Nanobody design against an archaeal TfoX family protein

The nanobody covers a mostly helical surface of an archaeal TfoX family protein, taking in an acidic patch, a stretch of small and nonpolar side chains, and neighbouring loops. All structures and changes in binding described here are predicted, not measured.

Target sequence: MADVAELKAALVAALSPLDGITWKRMFGCDAVFYNDMIFALVWKEGRLGLKYTEPEDFAERMAHSGSDRWSPGGRTTKHWILIPSSVAESTSQLSGWASIAHATIL

Starting nanobody, numbered sequentially along its chain: QVQLVESGGGLVQPGGSLRLSCVASGFTISKYVMNWFRQAPGKEREFVAGVNLIYNFTYYADSVKGRFTVSRDDAKNTVYLQMNSLKPEDTGVYYCKRVGRRGIPSLWGQGTQVTVSS

Folding the sequences together gives this model.
């Protein structure tokens, strides 16, 4: 089980090709923004969250084994997916998943 | 008005190679993220490979990493998928997708058949 620090490092590496990324604390965790719009976070339960505002992208990402809806405080969010651990462990796959999330907020 | 058209599919023996093309019309590819997906009979469509054309980097499903390569030709408004060391498991219809942006929905091509068989 990867801890929060290891997951943050993985997300930093996967996002390194992107410009204009800023990090802020939000929801009690590290979160990633572009143009003041959040699209990624390092969730405290050892999971990475990515935001997919386009319904088709959301459905495609949720269809993967190991994807879960993000439900902080028991309320299921509309656009957030806790991504499969297998994706988080692969820089190439994580870069692709994060690239799609970033594209939807441009 | 906008469309994506895939081509280059066919029948190939295991270990062979194919190059797929995705030609875009009605928009300029350089402002988008472009993905390749495939769908085998009776299975859900799955991600294969992609390219962020805005920041010029590629990414791959683990099952194709090292065998497949995405590239671009901006003058032809085209994205390519070079598929090497093909396996029967690579059989399926291959689709090109323009990933949606805020205010712009995603766009799919019609697909091109790839069959890897002895």

Initially, the binder's CDR2 lies against target Pro17, Leu18, Asp19 and Ser99. Its CDR3 runs from the acidic patch (target Glu56, Asp57 and Glu60) to target Ile100 and Leu106. Each candidate is built on the running best and compared with it.

I'd call lysine in place of Ile54, in CDR2, a heavy loser for predicted binding. Isoleucine only grazes target Leu106, and the lysine candidate has no reliable pose, so contacts do not explain the loss.

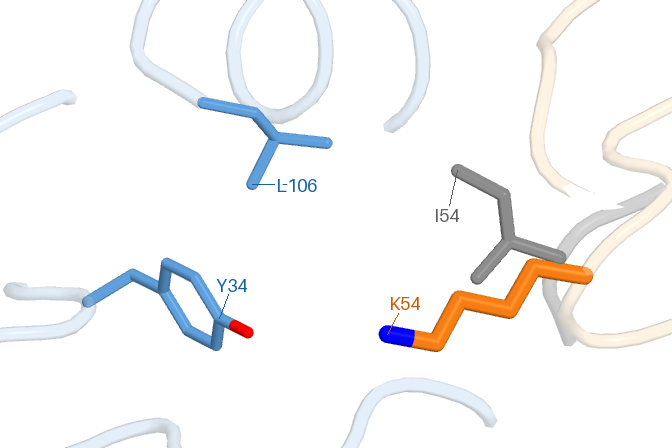
Lysine in place of Ile54 near target Tyr34 and Leu106, with the old side chain gray, the new one orange and target residues blue. The close-ups each come from a single predicted structure, whose polar contacts are dashed; only those that persist from model to model count as bonds in the text.

The model suggests that threonine in place of Ile54 leaves affinity far lower than before. Threonine keeps the branched shape but is smaller and polar. The pose is again uncertain, and the starting design stays.

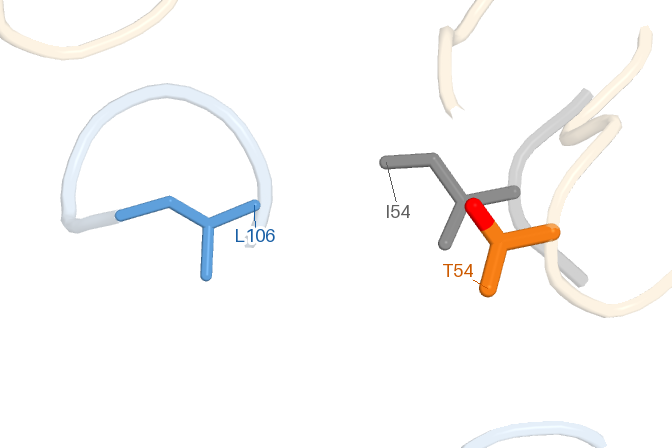
Threonine in place of Ile54, near target Leu106.

Following tyrosine in place of Arg101, in CDR3, predicted binding is sharply reduced. Arginine rests against target Leu106, while the tyrosine candidate cannot be placed with confidence.

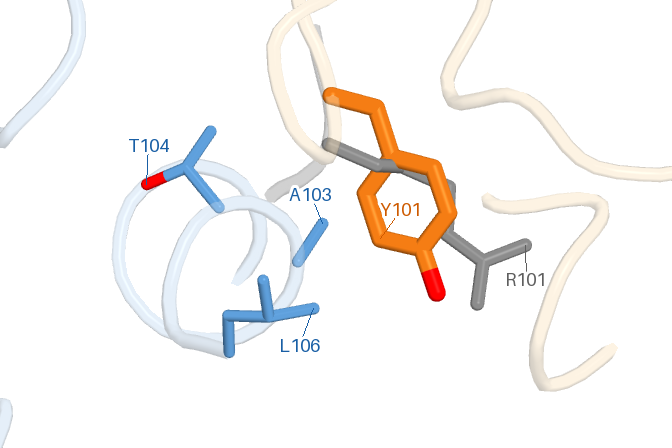
Tyrosine in place of Arg101, near target Ala103, Thr104 and Leu106.

The outcome of leucine in place of Val99, in CDR3, is a large predicted loss of binding. Valine sits against target Ile100. Leucine is also nonpolar yet yields no dependable pose, so added hydrophobic bulk alone seems insufficient.

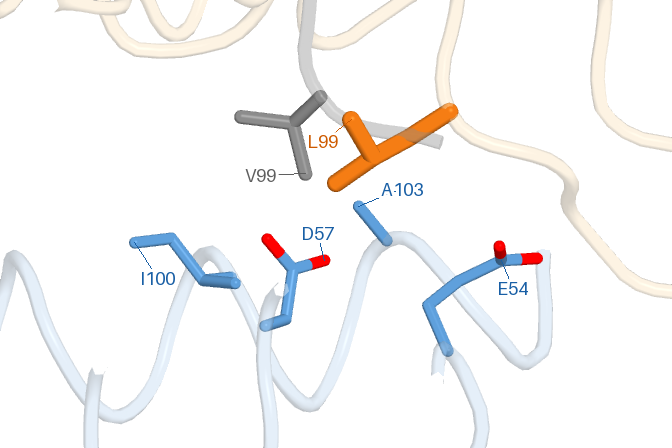
Leucine in place of Val99, near target Asp57, Ile100 and Ala103.

I'd call tyrosines in place of both Val99 and Arg101 a loser for predicted binding. With no trustworthy pose, the fate of the old contacts with target Ile100 and Leu106 is unclear. The starting design remains the running best.

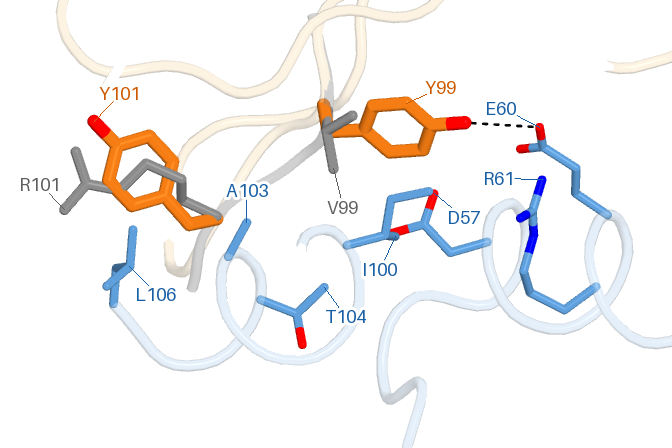
Tyrosines in place of Val99 and Arg101, near target Glu60, Ile100 and Leu106.

The model suggests that tyrosine in place of Val99, on its own, leaves affinity higher than before. The ring keeps the contact with target Ile100, reaches Asp57 and Glu60, and hydrogen-bonds to Glu60. A ring with a polar tip plausibly suits this border between nonpolar and charged surface. Although binder Asp62 and Ser106 each lose a hydrogen bond, this becomes the running best.

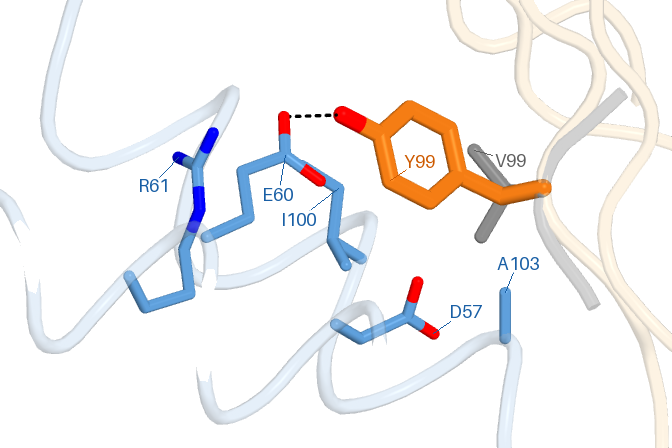
Tyrosine in place of Val99, near target Asp57, Glu60 and Ile100.

Following aspartate in place of Asn35, in CDR1, together with lysine in place of Ile54, predicted binding is enhanced. Position 35 still only brushes target Ile100, and position 54 trades a faint contact with Leu106 for one with Tyr34. Elsewhere, binder Tyr55 gains a hydrogen bond to target Asp19 and binder Asp62 regains one to Gln93, while Tyr99 lets go of Glu60. The benefit may be indirect and cannot be assigned to either mutation. Both are carried forward, including the lysine that fared badly in the starting design.

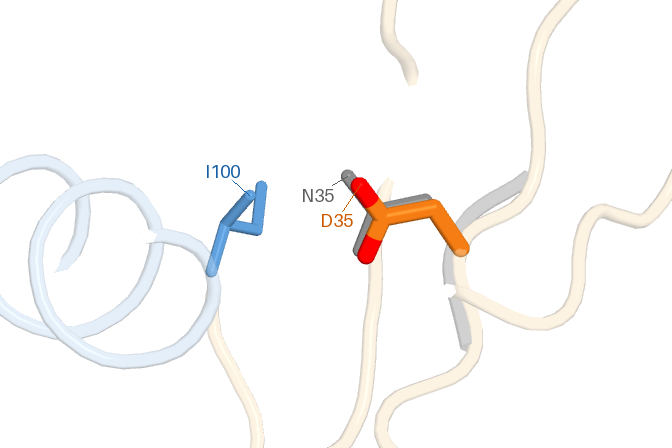
Aspartate in place of Asn35, near target Ile100.

The outcome of tryptophan in place of Phe57, in CDR2, with tyrosine in place of Arg101 is a large predicted loss. Phenylalanine lies on target Pro17, Leu18 and Ser95. A larger ring might crowd them, but the pose is unresolved and either mutation could be responsible.

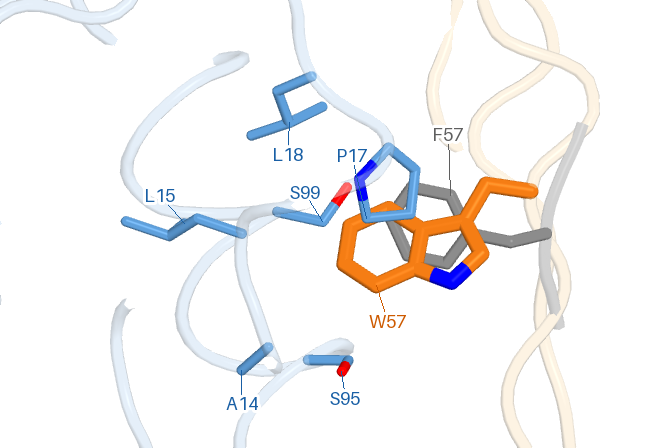
Tryptophan in place of Phe57, near target Pro17, Leu18 and Ser95.

I'd call phenylalanine in place of Arg102 with tyrosine in place of Ser106, both in CDR3, neutral for predicted binding. The old residues hardly reach the target, whereas Phe102 settles on target Leu106 and Tyr106 hydrogen-bonds to target Glu56. These added contacts bring no clear benefit, and neither mutation is kept.

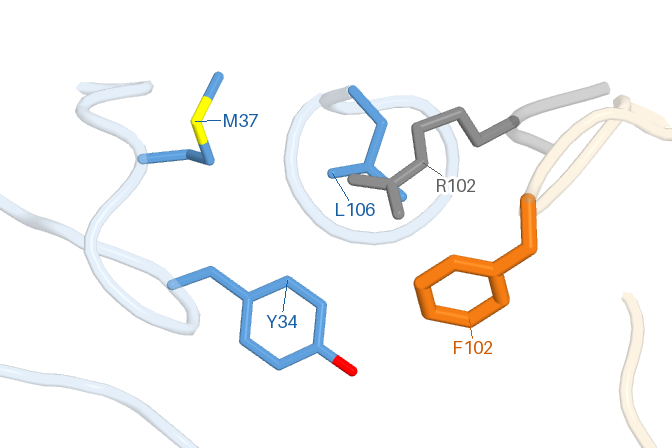
Phenylalanine in place of Arg102, near target Met37 and Leu106.

The model suggests that tyrosine in place of Arg101, alone on the current running best, leaves affinity about where it was. The tyrosine only skims target Ala103 and Thr104, but binder Arg102 takes over the contact with Leu106, perhaps compensating. The running best is unchanged.

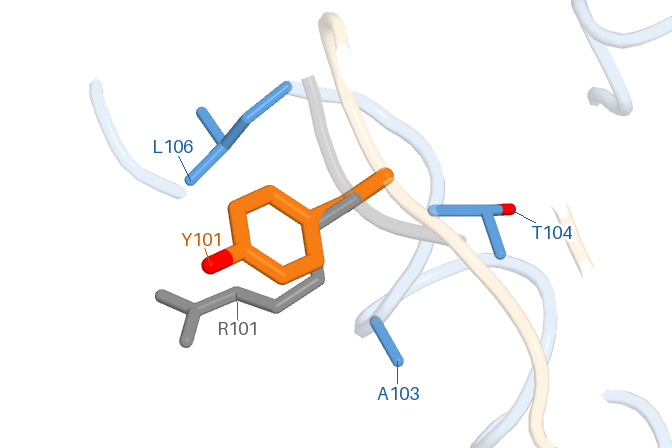
Tyrosine in place of Arg101, near target Ala103, Thr104 and Leu106.

Following tyrosine in place of Arg101 with glycine in place of Ser106, predicted binding is enhanced. Tyr101 touches target Ala103 lightly, glycine gives up serine's faint contacts with Glu56 and Asp57, and binder Tyr99 now leans on target Arg61. Since the tyrosine alone is neutral, glycine appears to make the difference in this pairing, possibly by letting CDR3 settle differently. Both mutations join the running best.

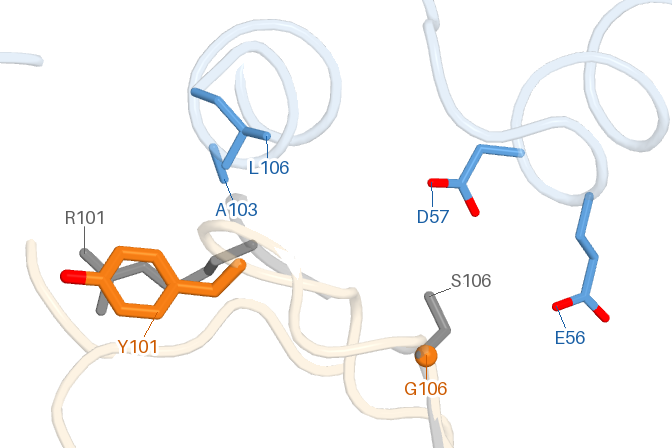
Tyrosine in place of Arg101 and glycine in place of Ser106, near target Glu56, Asp57, Ala103 and Leu106.

The outcome of isoleucine in place of Lys54 with proline in place of Tyr99 is a large predicted loss, with no reliable pose. In the running best, Tyr99 contacts target Asp57 and Ile100 and hydrogen-bonds to Arg61. Proline lacks that reach and constrains the backbone, though the reversion at 54 may also contribute.

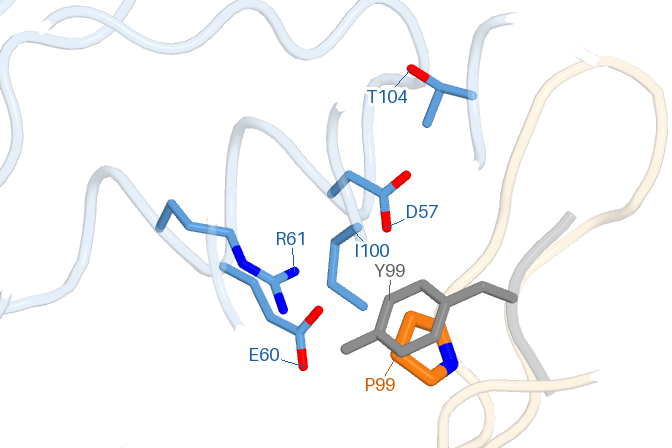
Proline in place of Tyr99, near target Asp57, Arg61 and Ile100.

I'd call valine in place of Tyr55, in CDR2, a heavy loser for predicted binding. Tyrosine spans target Leu18, Asp19 and His102. Valine is probably too short to do so, and the pose becomes uncertain.

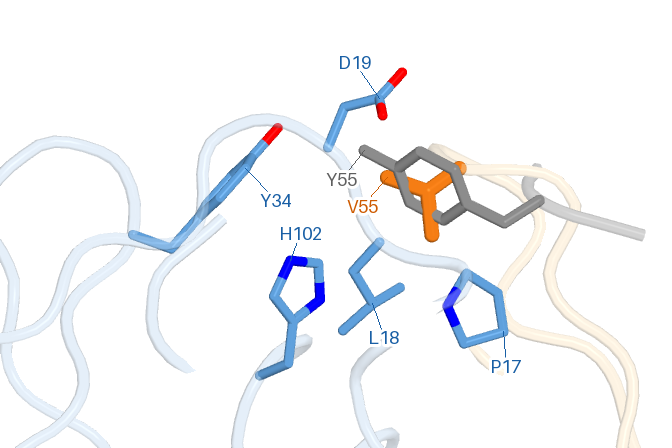
Valine in place of Tyr55, near target Leu18, Asp19 and His102.

The model suggests that glutamine in place of Tyr55 leaves affinity far lower than before. Glutamine finds no lasting contact, and binder Tyr99 and Trp108 lose their hydrogen bonds to target Arg61 and Glu56. Taken with valine, this suggests that position 55 needs a broad ring.

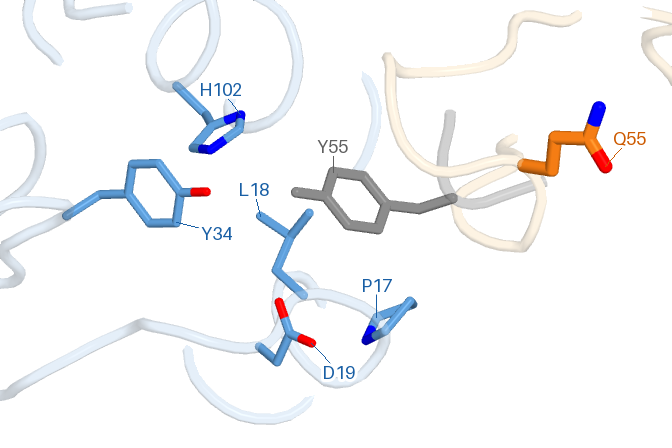
Glutamine in place of Tyr55, near target Leu18, Asp19 and His102.

Following arginines in place of Lys54 and Tyr59, both in CDR2, predicted binding is sharply reduced. Arg54 forms a salt bridge with target Asp19, and Arg59 stays against Gly96. However, binder Asn52 and the Tyr60 backbone lose hydrogen bonds to target Ser99 and Ser92, and Phe57 leaves Leu18. These losses seem to outweigh the new charge pair.

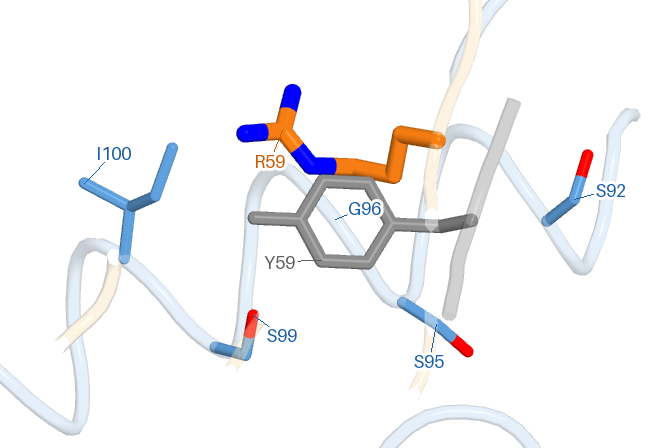
Arginine in place of Tyr59, near target Ser92, Gly96 and Ser99.

The outcome of leucine in place of Gly100, in CDR3, is a large predicted loss. Glycine barely meets target Ala103 and Thr104. Leucine presses on Glu54 and Thr104, but neighbouring binder Tyr99 loses its packing against Arg61. The loop may need glycine's small size or flexibility.

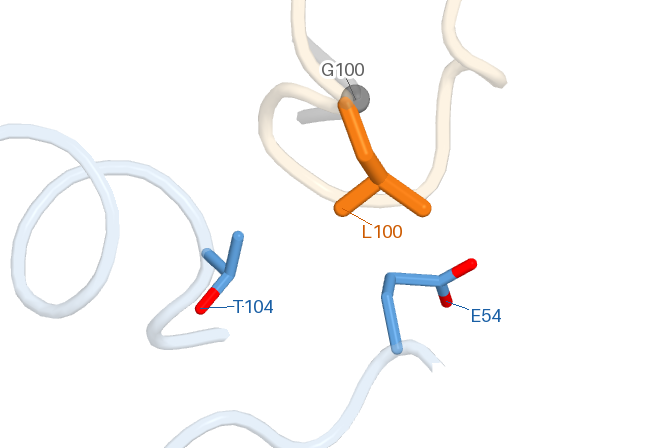
Leucine in place of Gly100, near target Glu54 and Thr104.

I'd call glycine in place of Asp35 with glutamine in place of Asn52, in CDR2, a heavy loser for predicted binding. Glycine drops aspartate's light contacts with target Arg61 and Ile100. The longer glutamine lies on Ala103 and Leu106 instead of hydrogen-bonding to Ser99. The pose shifts, and binder Tyr55, Phe57 and Tyr60 all lose contacts, though neither mutation can be singled out.

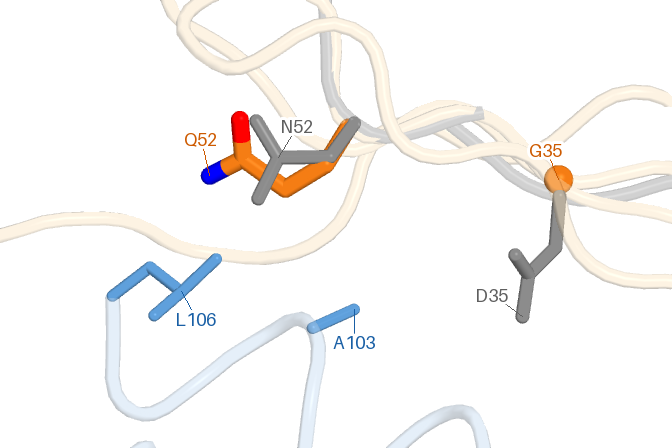
Glutamine in place of Asn52 and glycine in place of Asp35, near target Ala103 and Leu106, with the old binder laid onto the new pose.

The model suggests that methionine in place of Phe57 with phenylalanine in place of Tyr99 leaves affinity far lower than before. Methionine keeps target Pro17 and Leu18 but loses Ser99. Phenylalanine keeps Asp57 and Ile100 but, lacking a hydroxyl, loses Arg61. Either loss could matter.

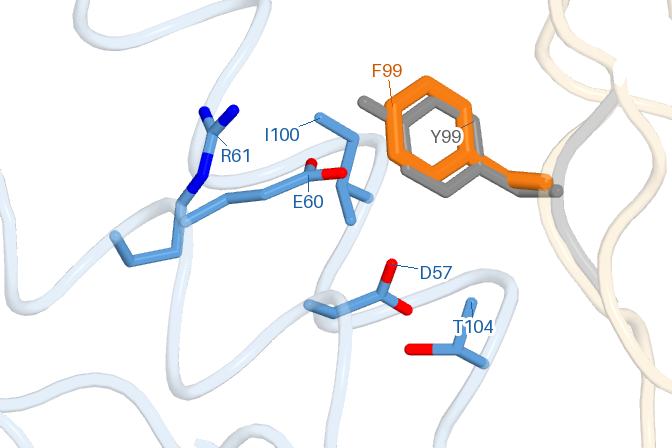
Phenylalanine in place of Tyr99, near target Asp57, Arg61 and Ile100.

The best design overall carries Asp35, Lys54, Tyr99, Tyr101 and Gly106. It is predicted to bind far better than the start, with a confidently modelled interface.

Final sequence: QVQLVESGGGLVQPGGSLRLSCVASGFTISKYVMDWFRQAPGKEREFVAGVNLKYNFTYYADSVKGRFTVSRDDAKNTVYLQMNSLKPEDTGVYYCKRYGYRGIPGLWGQGTQVTVSS

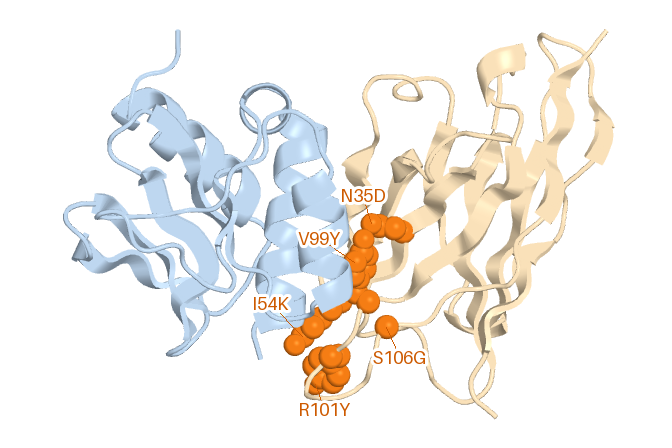
The final complex, with the target pale blue, the binder pale orange and side chains that differ from the start as orange spheres.

Against this target, the predictions favor tyrosine at binder position 99, its ring on target Ile100 and its hydroxyl among charged residues. They favor aromatic rings at 55 and 57 over the loop from target Pro17 to Asp19. The best design also retains its polar anchors: binder Asn52 to target Ser99, the Tyr60 backbone to Ser92, Asp62 to Ser90 and Gln93, Trp108 to Glu56, and positively charged Lys97 against the acidic patch.

Glycine is favored at binder position 100 and, alongside Tyr101, at 106. Lys54 and Tyr101 depend on context, appearing in improvements only with Asp35 and Gly106 respectively. The predictions argue against removing the ring at 55, placing leucine at 99 or 100, and adding contacts that displace the existing anchors.